Designing a minibinder against a PEBP family protein

The binder covered a stretch of beta sheet on its target, a PEBP family protein, along with neighboring loops and part of a helix. This surface offered exposed backbone, small nonpolar patches and scattered charges. All structures and binding outcomes described here were computed rather than measured.

Target sequence: MTRLNSLSPWLAAVALVLCAQGAVQAEERFTLSIPGVSDDRLFTAAAASDANTCGGKNISPALSWNAGPPGTLSYAIVMLDPDGQRGQGVDHWIHYGIKASTRQIPAGAGTKSSLEGMSGINSKNTHGYIGPCPPVGDSAHHYLIQLFALDLPPEALPADLTRAQLMEKIKGHVLRNSSVVRRYHR

Starting binder, 65 residues: MTEEEVEKKVEEVKKKFLETILSNEEKIGNATFLLVQNSYGNPSIIATEKDEDGKIIKDKKYPIK

This is the structural model for those sequences.
């Protein structure tokens, strides 16, 4: 009588699970973008500060991104001008506690404080978005916009953080980050 | 800096950015290096240099491969 080896249902299930785990999917890159514009273009004048001499409307840019990796519980946004204050840097926009399901924010959301989560404190000691206002005649300044996918819940961080304080508190909690640059001059 | 010196610093900064996920900006002397990772997934570094008054005097983009 010929022996017929049949795999147990458990051994067959393990083999199927191992094959499924071995079929690793290429992970999509975590990417921040400003819709409709490449990352080396100028900010519009509408995005520039609305302070007297700056000539803008202080409209924060629209942002979009794909999902953070598994374990993402919230997002944070930081915008800075590393060329500002004679190269010392100026913090333009700090926001955190954006829920994990959010994939985009509309233009102006940072300006009107209508964005979910918490606004941090910018270099003008105010909340929310302040737009570019580089000195007239400077070469275009570079405005870095960073998006962080965090393993912190939306409510984990206290209100009123500066950029330096935010970066310190999210150390060890950043799963992914992405960034874009826009230029502006006047 | 010479172009060769900037390219060497770009490679050093690239390594630092890959080792840390907090930093998209690095300052080395009068130079600033910004990691840009947007659309199509081809990251690059923008390198700028400033004079003693903090004015930008050089600005160049280096693809990361």
């Amino acid at each position: 009588m010929t022996r017929l080896n049949s795999l147990s249902p458990w051994l067959a299930a393990v083999a199927l699970v191992l094959c499924a785990q071995g079929a690793v999917q290429a992970e999509e890159r975590f990417t921040l973008s400003i819709p409709g514009v490449s990352d080396d273009r100028l900010f519009t004048a509408a995005a520039a500060s609305d302070a007297n001499t700056c000539g803008g409307k202080n409209i924060s840019p629209a942002l979009s991104w794909n999902a953070g990796p598994p374990g993402t519980l919230s997002y944070a946004i930081v915008m800075l001008d590393p060329d500002g204050q004679r190269g010392q840097g100026v913090d333009h926009w700090i926001h955190y506690g954006i829920k994990a399901s959010t994939r985009q924010i509309p233009a102006g959301a940072g300006t009107k404080s209508s964005l979910e989560g918490m606004s941090g404190i910018n270099s003008k000691n105010t909340h929310g978005y302040i737009g570019p206002c580089p000195p007239v005649g400077d070469s275009a300044h570079h405005y870095l916009i960073q998006l962080f996918a965090l393993d912190l819940p939306p409510e984990a961080l206290p209100a009123d953080l500066t950029r330096a304080q935010l970066m310190e508190k999210i150390k060890g909690h950043v799963l992914r980050n992405s960034s874009v640059v826009r230029r502006y001059h006047r | 800096m010479t172009e060769e010196e900037v390219e060497k610093k770009v490679e050093e900064v690239k390594k630092k950015f890959l080792e840390t996920i907090l930093s998209n900006e690095e300052k080395i002397g009068n130079a600033t290096f910004l990691l840009v990772q947007n659309s199509y997934g081809n990251p690059s570094i923008i390198a700028t240099e400033k004079d003693e008054d903090g004015k930008i005097i050089k600005d160049k983009k280096y693809p990361i491969k």

Each mutant was made from the best design so far and compared with it. Mutations always refer to the binder.

The predicted effect of V36K on binding was strongly unfavorable. V36, in the binder's second strand, had rested against target D39 and V181, and the mutant could not be placed on the target with confidence. A long, charged side chain probably suited this spot poorly, even with an aspartate nearby.

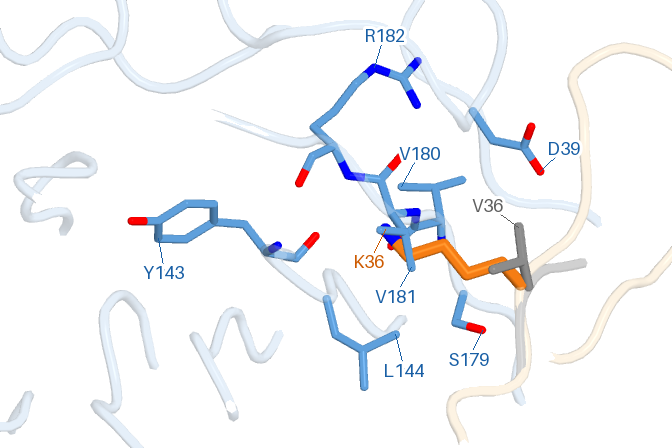
V36K is overlaid on the earlier pose near target D39 and V181, with the old side chain gray, the new one orange and target residues blue. Dashes in these pictures mark polar contacts in a single prediction; the text follows the consensus of the predictions, so the two can differ.

The binder bearing L34V was predicted to fall far short of the best design so far. L34, also in the second strand, had touched target P82, H142 and V181. With valine, no reliable binding arrangement emerged. Valine is nonpolar too, but shorter and branched closer to the backbone, so reach and shape seemed to matter.

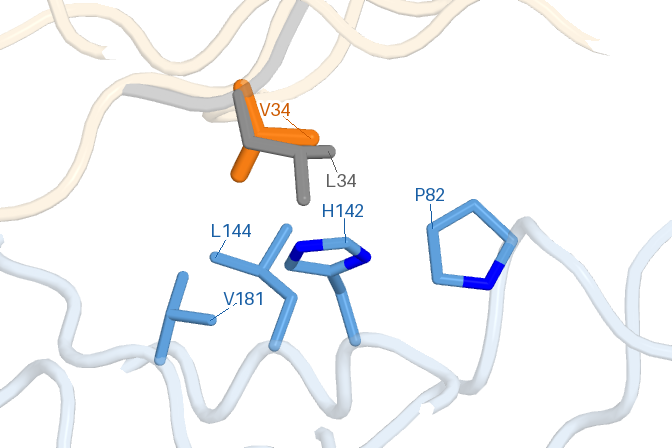
L34V is overlaid on the earlier pose beside target P82, H142 and V181.

With K27L, the binder likely ranked far below the best design so far. From the first strand, K27 had made hydrogen bonds to the backbone of target P82 and G87. A leucine side chain cannot donate such bonds, which may explain why the mutant's position on the target became uncertain.

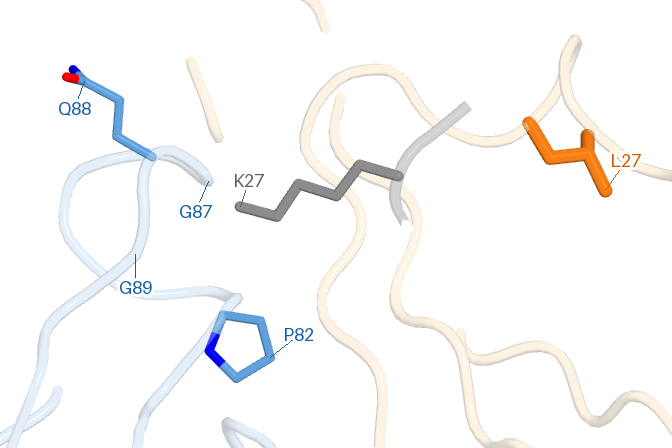
K27L is overlaid on the earlier pose near target P82, G87 and Q88.

When modeled, L22K appeared to impair binding severely. Binder loop residue L22 had lain against target M167, I170, K171 and V174, and the mutant gave no trustworthy model of the complex. One plausible cause was repulsion between the new lysine and target K171.

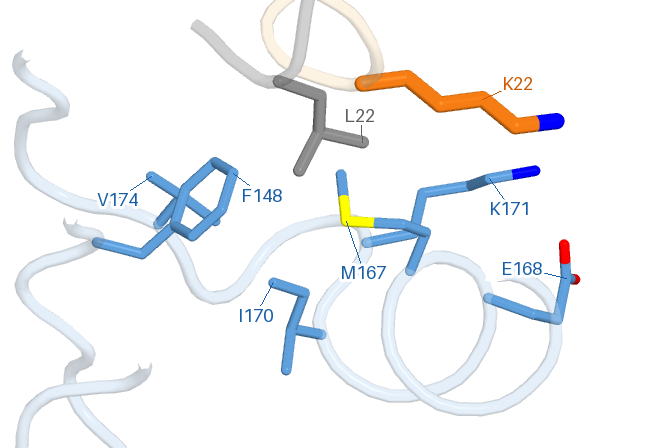
L22K is shown with target M167, I170, K171 and V174.

The computed effect of I21P+K50R on binding was favorable, and both mutations were carried forward. In the binder's loop, proline kept the backbone hydrogen bond to target N177 but gave up isoleucine's packing against target V174 and L175. In the third strand, arginine preserved lysine's salt bridge to target D83 and contact with G87, and added a hydrogen bond to the backbone of target P82. Elsewhere, binder Q37 gained a hydrogen bond to target S178, while binder N24, V36 and N38 lost some packing. Proline may have stiffened the loop, and arginine offers more hydrogen bond donors, but neither mutation was tested alone.

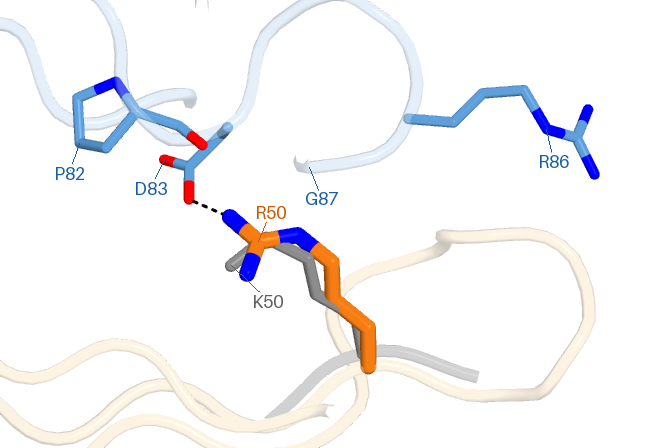
K50R is shown with target P82, D83, R86 and G87.

The N24I mutant underperformed the best design so far by a wide margin in the prediction. Binder loop residue N24 had formed hydrogen bonds with target Q146 and N177 and nestled against Q146 and S179. Isoleucine yielded no dependable placement, probably because these polar partners needed a polar side chain.

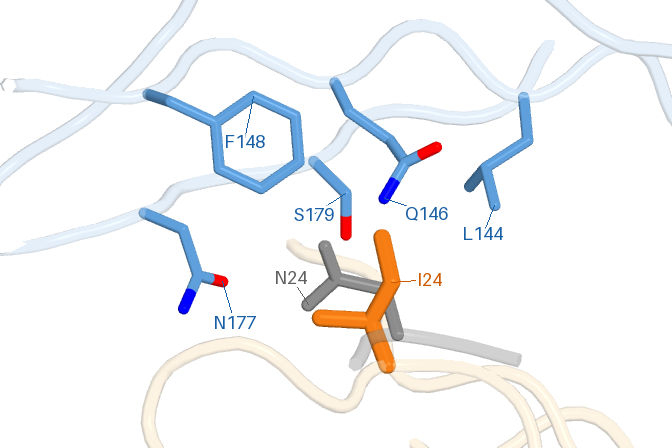
N24I is shown with target Q146, N177 and S179.

Q37K likely placed the binder below the best design so far. Both residues paired the binder's second strand with target S179, backbone to backbone. Lysine, however, traded glutamine's hydrogen bond to target S178 for bonds to the backbone of target F30 and N177, and binder R50 lost its bond to target P82. The new bonds apparently did not make up for the old.

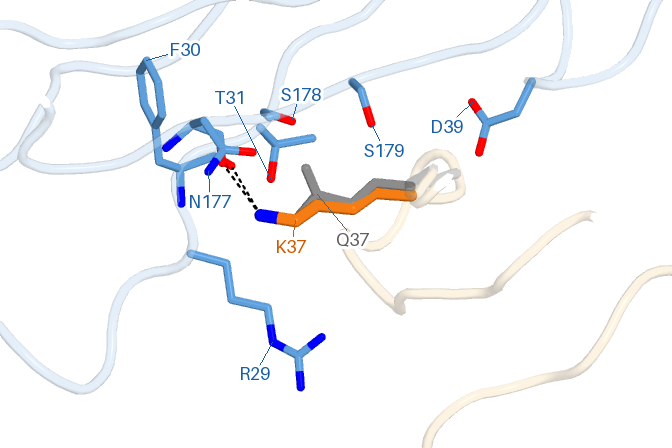
Q37K is shown with target F30, N177, S178 and S179.

In the model, E25K appeared to weaken binding. E25, in the binder's first strand, had only grazed target L80, P82 and R163, and lysine grazed just the first two. Binder K27 and R50 lost their hydrogen bonds to target P82, and binder D53 lost its salt bridge to target R86. A positive charge near target R163 may have unsettled this region.

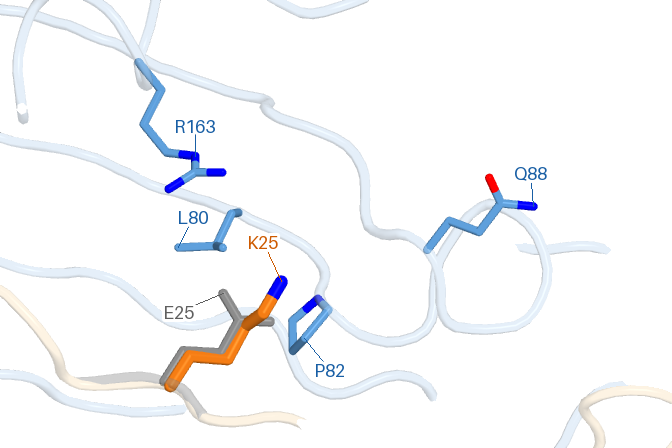
E25K is shown with target L80, P82 and R163.

L22E had a favorable predicted effect on binding and was kept. Leucine had contacted target M167, I170 and K171, whereas glutamate leaned on K171 alone, and binder D53 lost its salt bridge to target R86. Taken with L22K, this suggested that charge complementary to target K171 mattered more than nonpolar coverage, although no salt bridge to it was seen.

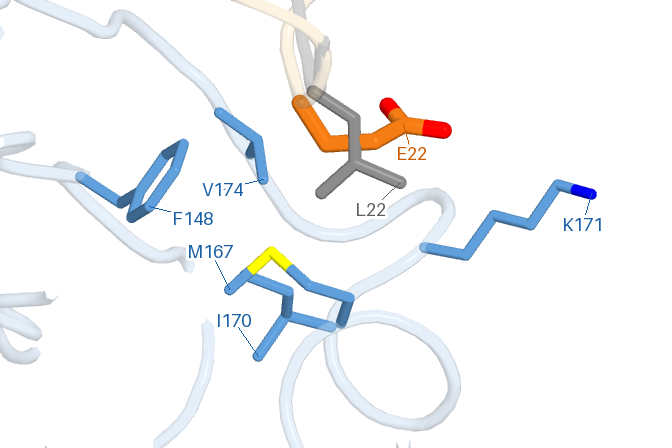
L22E is shown with target M167, I170 and K171.

The binder bearing N38Q was computed to trail the best design so far. Either amide, in the second strand, touched target D39. Binder Q37, however, shifted its hydrogen bonding from target S178 to N177, binder S39 lost a backbone hydrogen bond to target D39, and binder K61 lost a salt bridge to target D40. The extra methylene perhaps displaced its neighbors, outweighing a new contact between binder L34 and target V181.

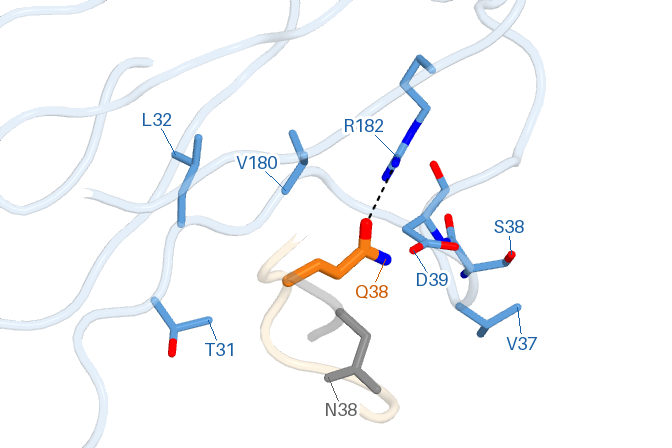
N38Q is shown with target D39, V180 and R182.

With Q37I, the binder was expected to rank below the best design so far. Isoleucine retained the backbone pairing with target S179 and still lay against S178, but could not hydrogen bond to it. Binder N24 also switched a hydrogen bond from target Q146 to S179. As with Q37K, the result pointed to the value of glutamine's bond to target S178.

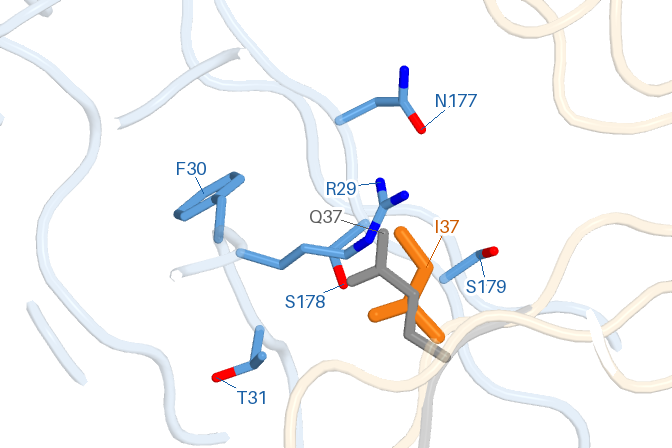
Q37I is shown with target N177, S178 and S179.

As modeled, L35F appeared to leave binding about the same, and it was not adopted. Both residues made a backbone hydrogen bond from the second strand to target S179. Neither side chain engaged the target, which probably explained the tolerance.

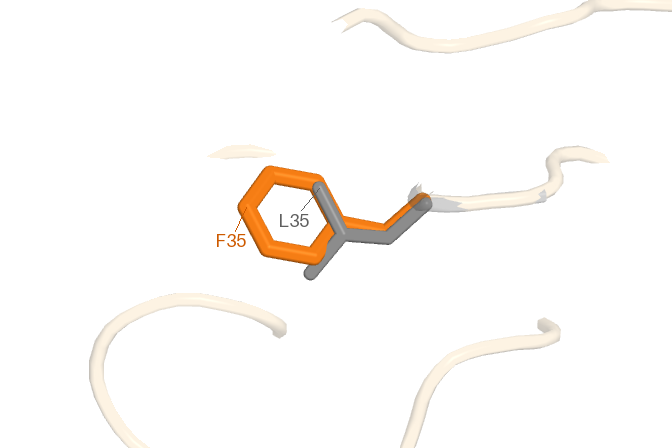
L35F is shown with no target residue close enough to be drawn.

The predicted effect of T48I was favorable, and this mutant became the best design so far. Threonine and isoleucine, in the third strand, both sat against target H142, so the contacts alone did not explain the gain. A larger nonpolar side chain may have covered the histidine ring better while keeping the beta branching that suits strands.

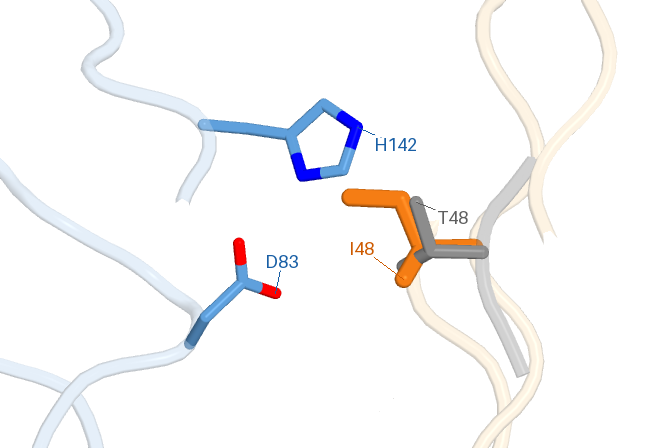
T48I is shown with target D83 and H142.

The G41W+G54Y mutant was predicted to underperform the best design so far. Binder G41, in the third strand, had brushed target R29 and T31, and binder G54, in a loop, had brushed target R86 and G87. Tryptophan now met target D39, and tyrosine met target R86. Meanwhile, binder Q37 and S39 lost their hydrogen bonds to target S178 and D39, respectively, and binder R50 lost contact with target G87. Added bulk or lost glycine flexibility at either site could have been responsible.

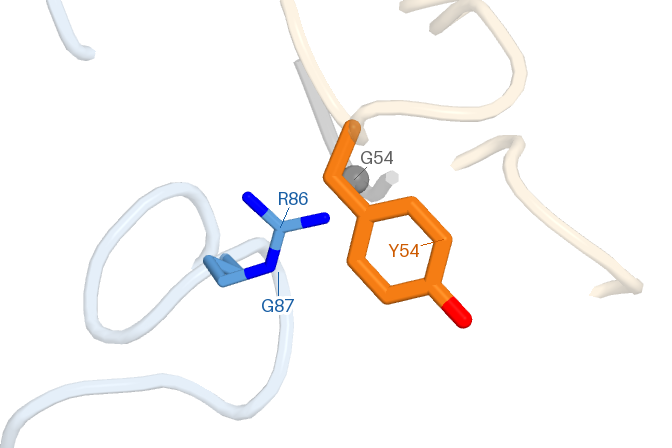
G54Y is shown with target R86 and G87.

N38M likely put the binder far below the best design so far. Asparagine had rested on target D39, which methionine scarcely reached, and binder Q37 again lost its hydrogen bond to target S178. Both longer replacements had now fared worse, suggesting that this position suited a short, polar residue.

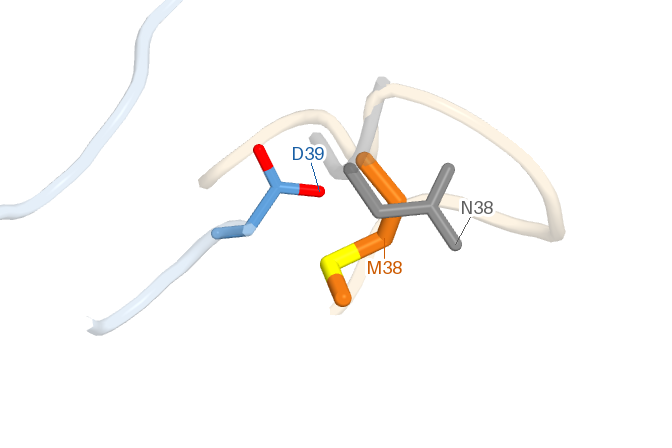
N38M is shown with target D39.

When modeled, E25L appeared to enhance binding, and it was retained. Glutamate had made only glancing contact with target L80, P82, L144 and R163, whereas leucine settled against P82 and L144. Binder K27 lost its hydrogen bond to target P82, but covering this nonpolar patch, which neither glutamate nor lysine did as fully, seemed to repay that cost.

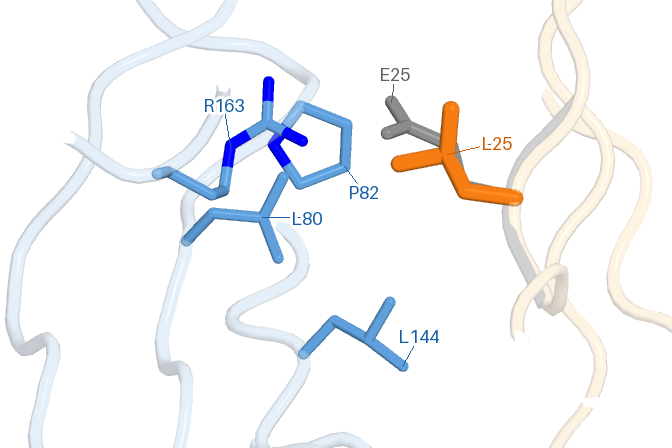
E25L is shown with target L80, P82, L144 and R163.

The computed effect of N42S on binding was unfavorable. N42, in the binder's third strand, had skimmed target R29, and serine made no lasting contact. Binder Q37 exchanged its side-chain bond to target S178 for bonds to N177 and a backbone bond to S178, while binder D59 lost its salt bridge to target R183. The effect was probably indirect.

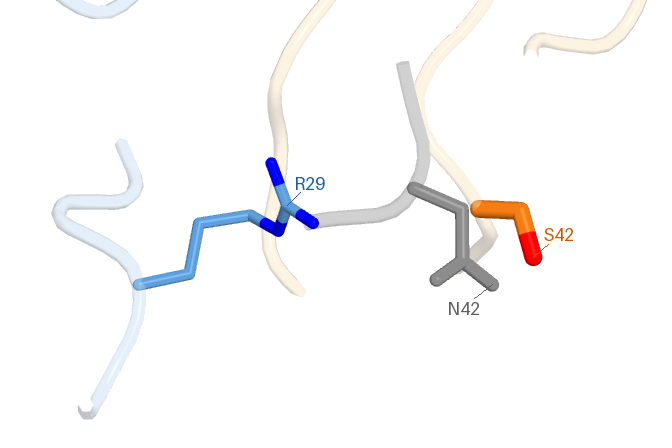
N42S is shown with target R29.

The best design overall carried I21P+L22E+E25L+T48I+K50R. It was predicted to bind far better than the starting binder, and its interface was modeled with confidence.

Final sequence: MTEEEVEKKVEEVKKKFLETPESNLEKIGNATFLLVQNSYGNPSIIAIERDEDGKIIKDKKYPIK

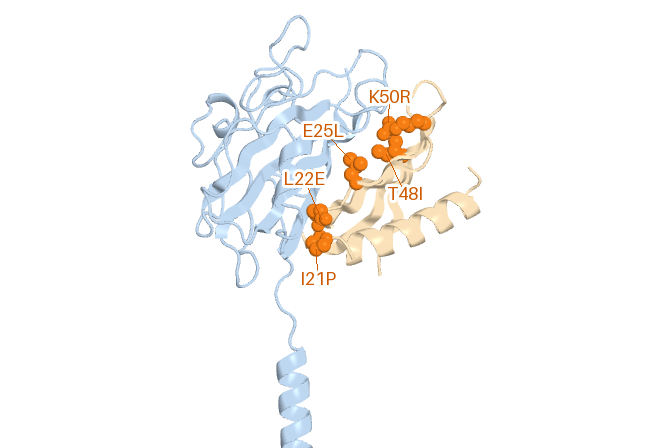
The final complex is shown with the target pale blue, the binder pale orange and side chains that differ from the start as orange spheres.

Overall, the predictions favored a binder whose second strand paired with target S179, supported by amides of the proper length: binder N24 at target Q146 and N177, binder Q37 at target S178, and binder N38 near target D39. They favored nonpolar side chains at binder positions 25, 34, 36 and 48, covering target P82, L144, V181 and H142. Around these, they favored glutamate at 22 beside target K171, lysine at 27 for the target's loop backbone and, as a pair, proline at 21 with arginine at 50, the latter bridging to target D83. They disfavored lysine at binder positions 22, 25, 36 or 37, shortening L34, nonpolar replacements at 24, 27, 37 or 38, lengthening N38, serine at 42, and large aromatics at 41 and 54 together.